Researcher: How does a small protein grip a surface made mostly of loops, where oily and aromatic side chains sit among charged ones? The target is translation initiation factor 6 from Nitrososphaerota.

Target sequence: MAVILEDFFGTAEIGVLSFASERYAIVPIRLTKKKMATISRALNVKVIPTTIGGTYLIGALLAGNSNGILISPIALEEEVDAIRRELDNVRVDVLKSRLTAVGNLILTNDKGAIVSPDFTKEEVSRIREVLDVEVVQARLAGRPYVGSIAVATNVGAVVHVESTEEDEKLIMDVLKVPCKPSTINDGVPFVRSGIIATSLGAVVGSRTTGPELMAISAALGL

Starting minibinder: MDEEEKKLMRKAAQEIEKLAEENGSEILKIIRNYFEKGQVILIWPDGKDDIEKTVEFGEEDSSEESIRKILKKALKEMEEERKKR

Here is the predicted structure of the unmutated complex.
Amino acid sequence: MAVILEDFFGTAEIGVLSFASERYAIVPIRLTKKKMATISRALNVKVIPTTIGGTYLIGALLAGNSNGILISPIALEEEVDAIRRELDNVRVDVLKSRLTAVGNLILTNDKGAIVSPDFTKEEVSRIREVLDVEVVQARLAGRPYVGSIAVATNVGAVVHVESTEEDEKLIMDVLKVPCKPSTINDGVPFVRSGIIATSLGAVVGSRTTGPELMAISAALGL
Amino acid sequence: MDEEEKKLMRKAAQEIEKLAEENGSEILKIIRNYFEKGQVILIWPDGKDDIEKTVEFGEEDSSEESIRKILKKALKEMEEERKKR
């Protein structure tokens, strides 16, 4: 189990720039081989380098779990195909939606998903089909962009400090993991922006303080 | 979204990435799009009350330079509002 600090391209917002599930991590193609190896070791998953829509905003533009990945409609076909080629038994689909920042709008692990109330019924049905889990539409901390509000693994979750007891209970009920609030990167309340994690490790933005690291590690069982 | 809308939103995402890289990464935290009329919604988190700006791109606004100029103006307005709080 490892919790490591990282920057990508001089920024500590590594959770905007990458994504991880229990089975894979998807990172900017511009990262060095050494950094990819460090991330792979820390998270204990295969690391897939790519772009989405020609950008490194990977965490904002896709969401997934062990069963499947939903990718922004702005993705290029070759980007989607590159991800498909690297994974076995993981469904990789583009989410047909007007909402392009799908990673900011979906919070999921292998046990459930909480998604923005702004998705249509048909989009929710598609999300359920690809992720193969219960899907609930809700706000968290009063916000519809729930994927930015929290990070979850199959062991635990960390959520925005403005989350209510009802928000925390919803996370525990749907994602089946305990949930604790924290900030990241020295006071940033949008915790997903600074972290990617698995049940075995986490990669956390380098501005994150000792107290924040302790809280995040405890919440994620690391 | 049709192909032209996808291209526009892709360019907008690329310019947002470049601006964040040049000027700090605060705007990378939240991107949410509703794309019926070439709109991008930018959200700058500010504790209790997020600053939200809807940015529209017209037909003449499809170039990289035009999109960048529009986004820079929006970011400046959001930063000024944040400072007033």

Modeller: It has to cover nonpolar patches while giving nearby polar groups partners. All structures and binding effects here come from calculation, not experiment. Mutated positions are the binder's, and the residues they touch are the target's.

Researcher: Take K29→P, R32→P and N33→D. K29 lies against target E13 and V188, while the other two graze target A101 and R98/L99, respectively.

Modeller: The predicted effect is neutral, so the start remains the current lead. P29 loses V188, while P32's backbone and D33 hydrogen-bond to target N104. Gains and losses may cancel.

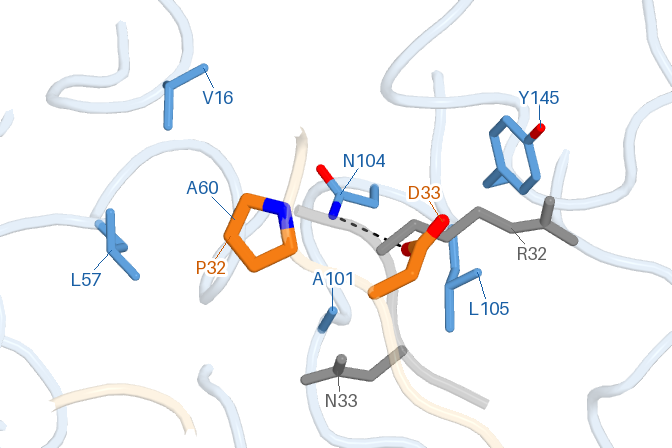
R32→P and N33→D near target A60, N104 and Y145, with old side chains gray, new ones orange and the target blue. Each close-up shows one of several predicted models, with close polar atoms joined by dashes; the description keeps to bonds found in a majority of the models.

Researcher: What about E21→F, K29→A and Y34→N? Helical E21 forms a salt bridge with target R30, K29 meets E13 and V188, and Y34 rests on R98.

Modeller: This candidate is more likely to bind, by the model, and becomes the current lead. F21 settles against target F9, T11 and L17, while A29 and N34 make little contact. Burying an aromatic ring plausibly outweighs the salt bridge, though no mutation is isolated.

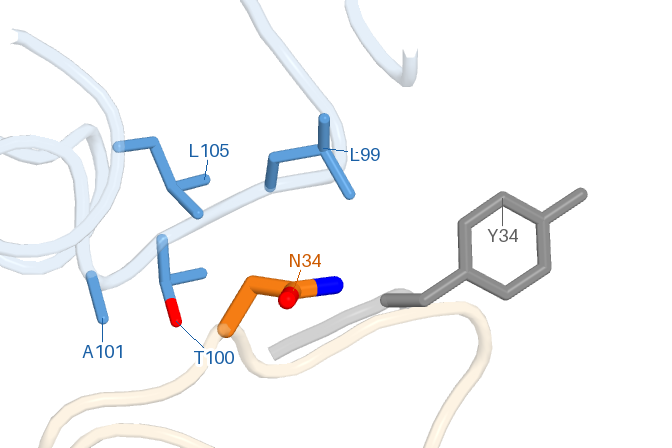
Y34→N beside target L99, T100 and A101.

Researcher: And R10→Q, I31→A and N33→G? Helical R10 lies across target G53, I74 and L76, hydrogen-bonding to I74's backbone. The others brush A101 and N104.

Modeller: The predicted effect is strongly negative. Q10 keeps I74 but loses G53 and L76, and a new backbone bond from A31 to target A101 does not compensate. Arginine's reach probably matters.

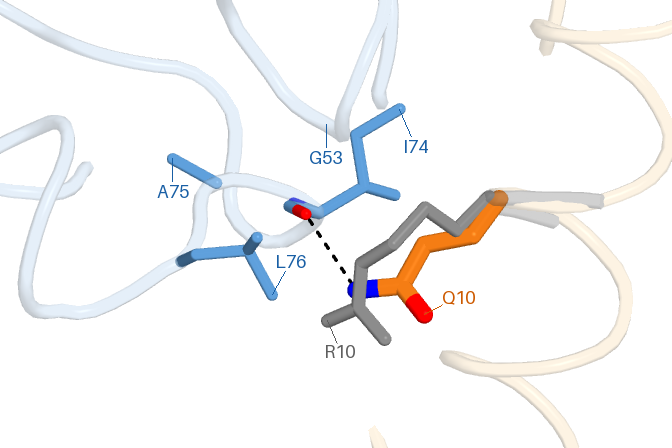
R10→Q beside target G53, I74 and L76.

Researcher: Consider E26→M, I31→T and F35→Y. These only skim the target, around E13, A101 and R98 respectively.

Modeller: Binding is less likely, by the model. The replacements also touch lightly, but the binder shifts and its P45 leaves target P189. The mutated residues' own contacts explain little.

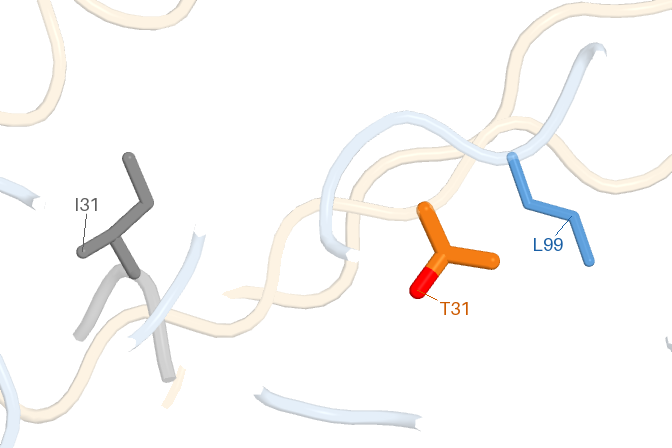
I31→T beside target L99.

Researcher: How about K6→L, F35→K and K48→Q? K6 grazes target P73 and I74, and F35 grazes R98 to T100. K48 touches E162, and its backbone hydrogen-bonds to R143.

Modeller: Their predicted effect is negative. L6 sits more firmly on P73 and I74, but Q48's backbone bond goes to E162 instead. Losing R143, or putting lysine near positive R98, may cost more.

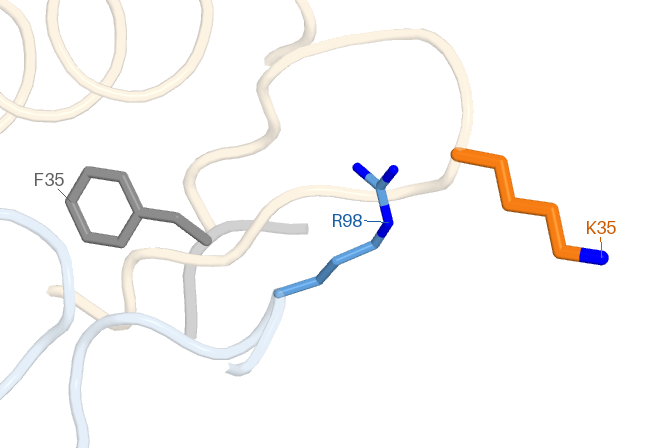
F35→K beside target R98.

Researcher: What of A13→K, L28→I and F35→D? Binder A13 lightly meets target T55, L57 and I74, L28 rests on T11 and E13, and F35 skims R98 to T100.

Modeller: The candidate is far less likely to bind, by the model. No reliable placement emerges, so there are no contacts to read. A long, charged lysine might not fit where alanine sits.

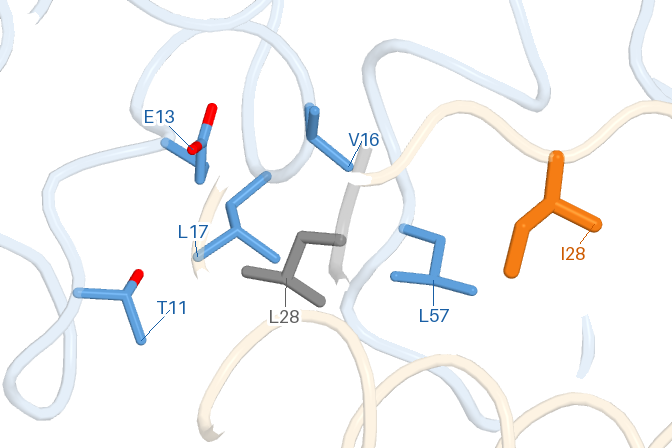
L28→I, overlaid on the earlier pose, near target T11, E13 and V16.

Researcher: Take R10→E, Q14→S and P45→V. R10 and Q14 hydrogen-bond to the target backbone at I74 and G53, and strand residue P45 lies on P189 and F190.

Modeller: The predicted effect is large and negative, and the binding position is uncertain. Shorter helix side chains presumably miss those backbone groups, but P45→V could share the blame.

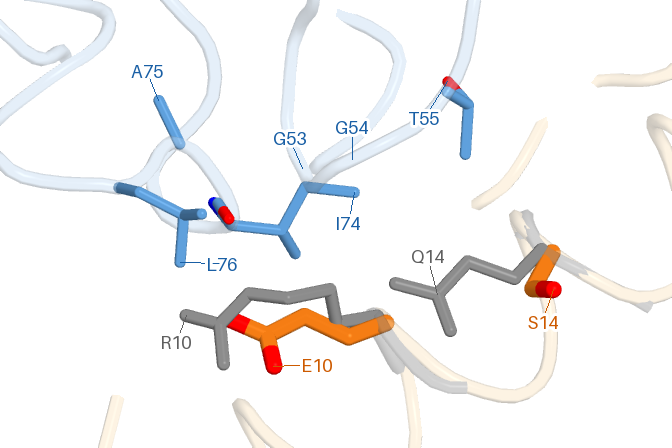
R10→E and Q14→S near target G53, T55 and I74.

Researcher: And E5→T, E26→D and K48→W? Helical E5 pairs with target R98, E26 brushes E13, and K48 meets R143 and E162.

Modeller: The model makes binding less likely. In a shifted pose, T5 loses R98 and W48 trades its partners for target V161. D26 pairs with R207 but sits close to negative E13, which may offset that gain.

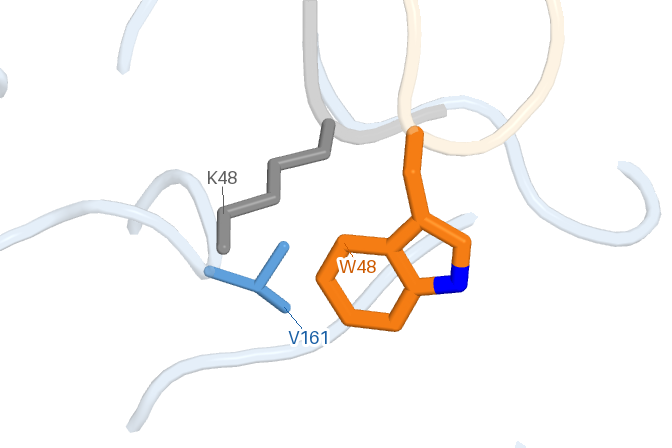
K48→W beside target V161.

Researcher: Consider E17→P, N34→H and K48→G. Binder E17 lies on target T55 and L57 and hydrogen-bonds to Y56's backbone. N34 skims L99 to A101, and K48 holds R143 and E162.

Modeller: This comes out far less likely to bind, by the model. P17 keeps only L57, and H34 and G48 touch little. Proline cannot make glutamate's hydrogen bond and may also distort the helix.

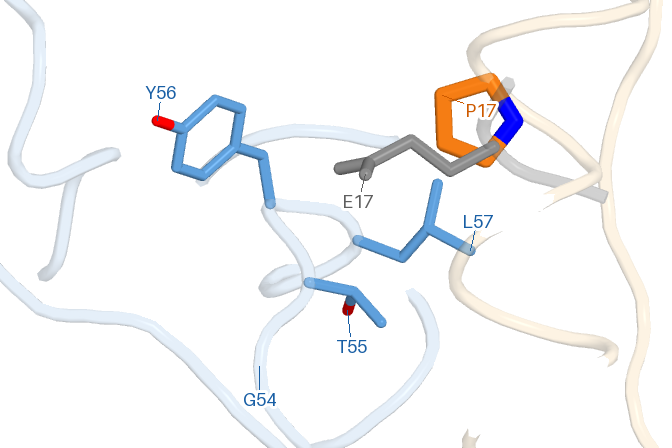
E17→P beside target T55, Y56 and L57.

Researcher: What about F21→L, R32→K and I43→M? F21 covers target F9, T11 and L17. R32 nestles by N104 and F190, near positive R192, and strand residue I43 lies on Y145 and F190.

Modeller: The predicted effect is negative. K32 finds a salt bridge with target D118 and M43 keeps both rings, but L21 reaches only F9. Leucine seems too small for that patch.

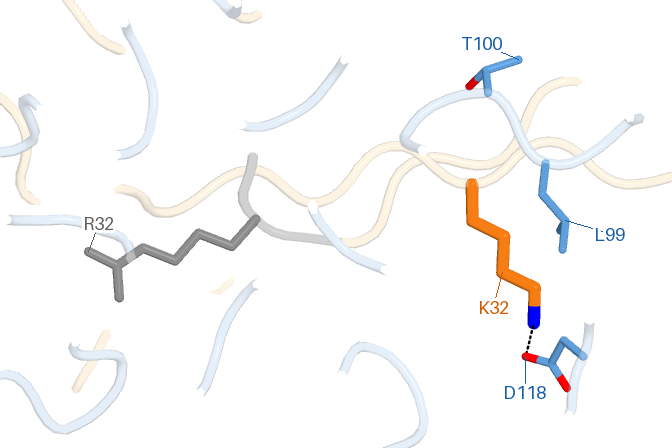
R32→K near target L99, T100 and D118.

Researcher: How do L28→V, I31→L and E52→Q fare? L28 rests on target T11 and E13, I31 grazes L57, A101 and N104, and E52 grazes Y145.

Modeller: By the model, this candidate is less likely to bind. L31 meets target L105 and Q52 hydrogen-bonds to Y145, but V28 leaves its partners. The binder shifts and loses contacts with P189 and R143, perhaps cancelling the gains.

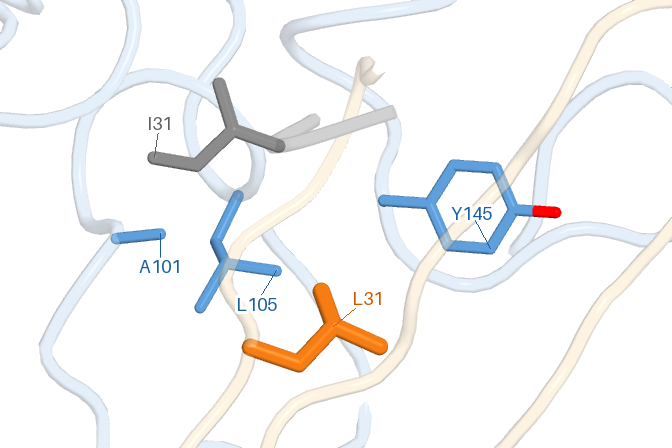
I31→L near target A101, L105 and Y145.

Researcher: Take E15→Q, N33→D and I43→V. E15 has no lasting contact, N33 brushes target A101, N104 and Y145, and I43 lies on Y145 and F190.

Modeller: The predicted effect is positive, and all three carry forward into the current lead. V43 keeps both rings, D33 grazes target L99, and Q15 stays clear. The contacts do not explain the gain.

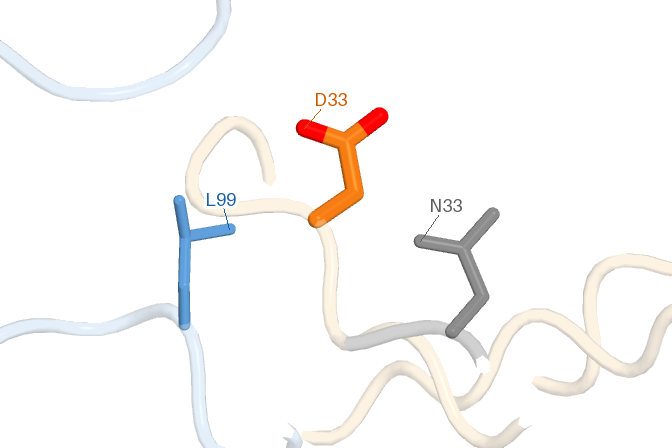
N33→D beside target L99.

Researcher: And E5→Y, F21→V and R32→N? E5 pairs with target R98, F21 covers F9, T11 and L17, and R32 now skims R98 and L99.

Modeller: Binding becomes much less likely, by the model. Y5 swaps the salt bridge for a bond to R98's backbone, N32 rests on L99, and V21 loses contact. The uncovered patch is a likely cause.

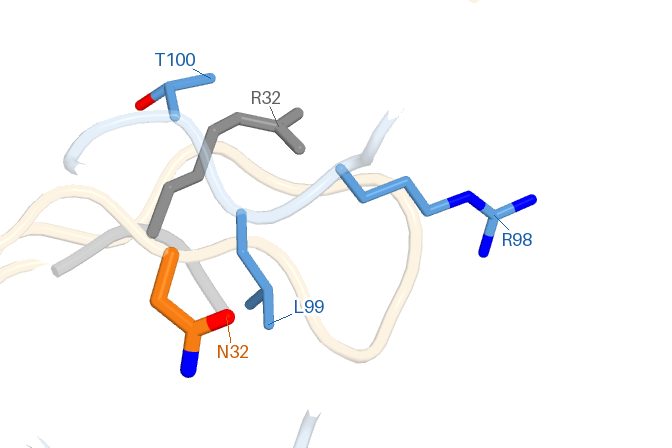
R32→N near target R98, L99 and T100.

Researcher: What of A13→L, I31→Q and D50→N? Binder A13 grazes target T55, L57 and I74, and I31 grazes A101. Strand residue D50 pairs with R143, hydrogen-bonds to Y145 and touches F190.

Modeller: The predicted effect is heavily negative. L13 reaches target L61 and I74, and Q31 reaches T100, but N50 loses all three partners. Removing the charge probably hurts, and L13 may push binder Q14 off T55.

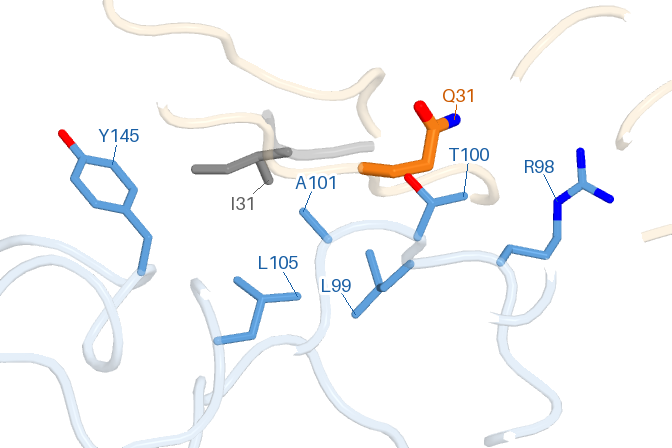
I31→Q near target T100, A101 and L105.

Researcher: Consider M1→Y, E17→Y and I27→N. M1 lies on target R98 and T100, binder E17 holds T55 to L57, and I27 touches E13.

Modeller: The model rates this far less likely to bind. Y1 keeps only R98, and N27 loses contact. Y17 covers target L57, L61 and I74 but, like proline, lacks the Y56 bond, which extra bulk apparently cannot replace.

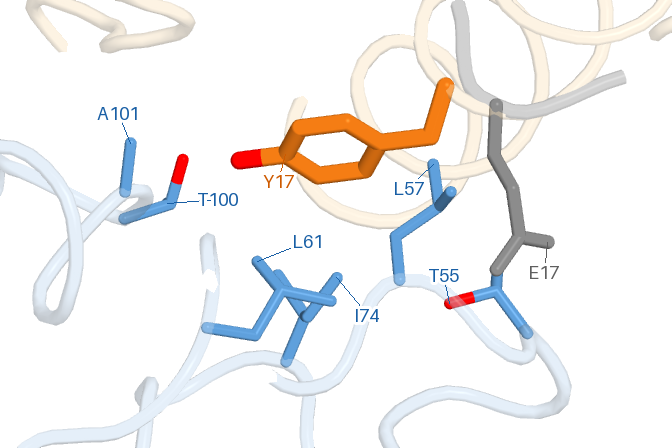
E17→Y near target T55, L57, L61 and I74.

Researcher: How about E5→D, F21→E and R32→L? E5 pairs with target R98, F21 sits on F9, T11 and L17, and R32 skims R98 and L99.

Modeller: Here the predicted effect is negative. D5 appears too short for R98, and L32 makes only glancing contact. E21 regains target R30 but leaves the patch, again suggesting that phenylalanine suits this position.

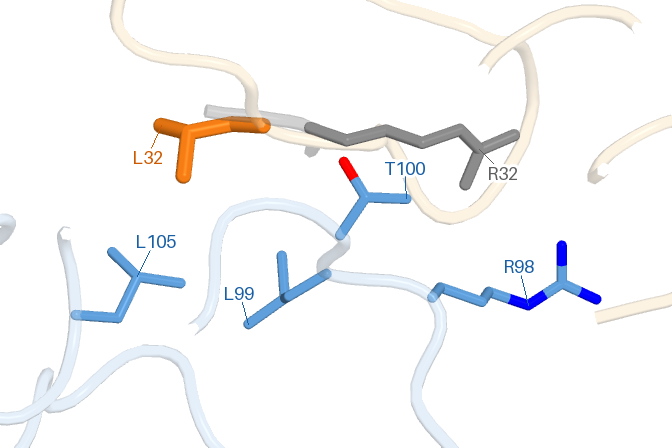
R32→L near target R98, L99 and T100.

Researcher: And Q14→N, V43→W and G47→W? Q14 hydrogen-bonds to target G53's backbone and touches T55, V43 lies on Y145 and F190, and G47 brushes R143.

Modeller: This is less likely to bind, by the model. N14 loses the bond, probably through shorter reach. W43 keeps only F190, and W47 finds no stable partner.

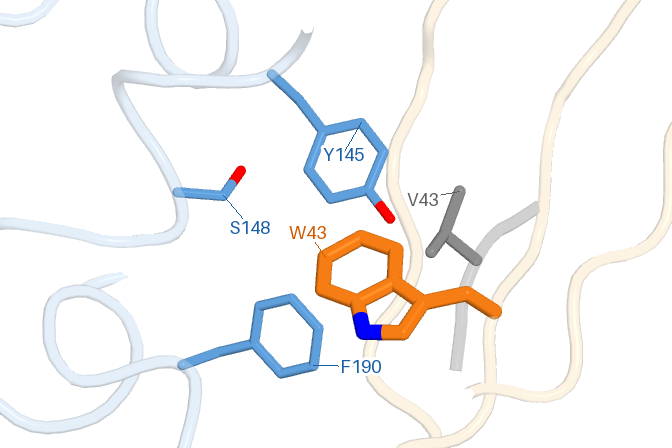
V43→W near target Y145, S148 and F190.

Researcher: Which design is best overall?

Modeller: The current lead, carrying E15→Q, E21→F, K29→A, N33→D, Y34→N and I43→V. It is far more likely to bind than the start, by the model, with a confidently predicted interface.

Final sequence: MDEEEKKLMRKAAQQIEKLAFENGSEILAIIRDNFEKGQVILVWPDGKDDIEKTVEFGEEDSSEESIRKILKKALKEMEEERKKR

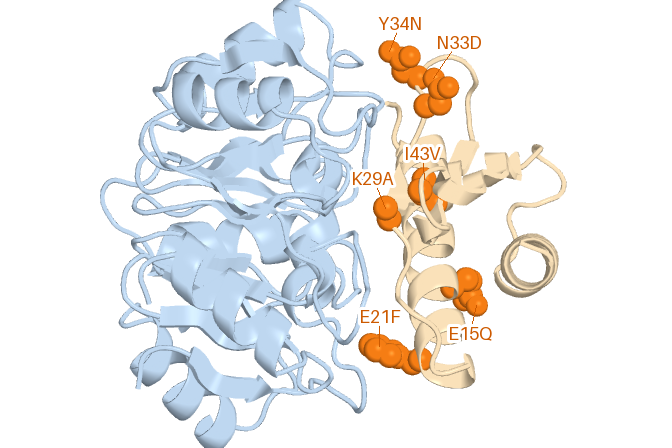
The final complex, with the target pale blue, the binder pale orange and changed side chains as orange spheres.

Researcher: What does this target want from a binder?

Modeller: The predictions favor a helix with long polar side chains: R10, Q14 and E17 bond to the target backbone at I74, G53 and Y56, and E5 pairs with R98. They also favor aromatic F21 over target F9, T11 and L17. On the strands, compact V43 and P45 cover target Y145, P189 and F190, while acidic D50 and the backbone of loop residue K48 hold R143.

They disfavor shortening those helix side chains, neutralizing D50, or enlarging binder positions 13 and 43. Every candidate replacing I31 or F35 also fares worse, despite their light contacts. Because mutations come in threes, each preference is an inference.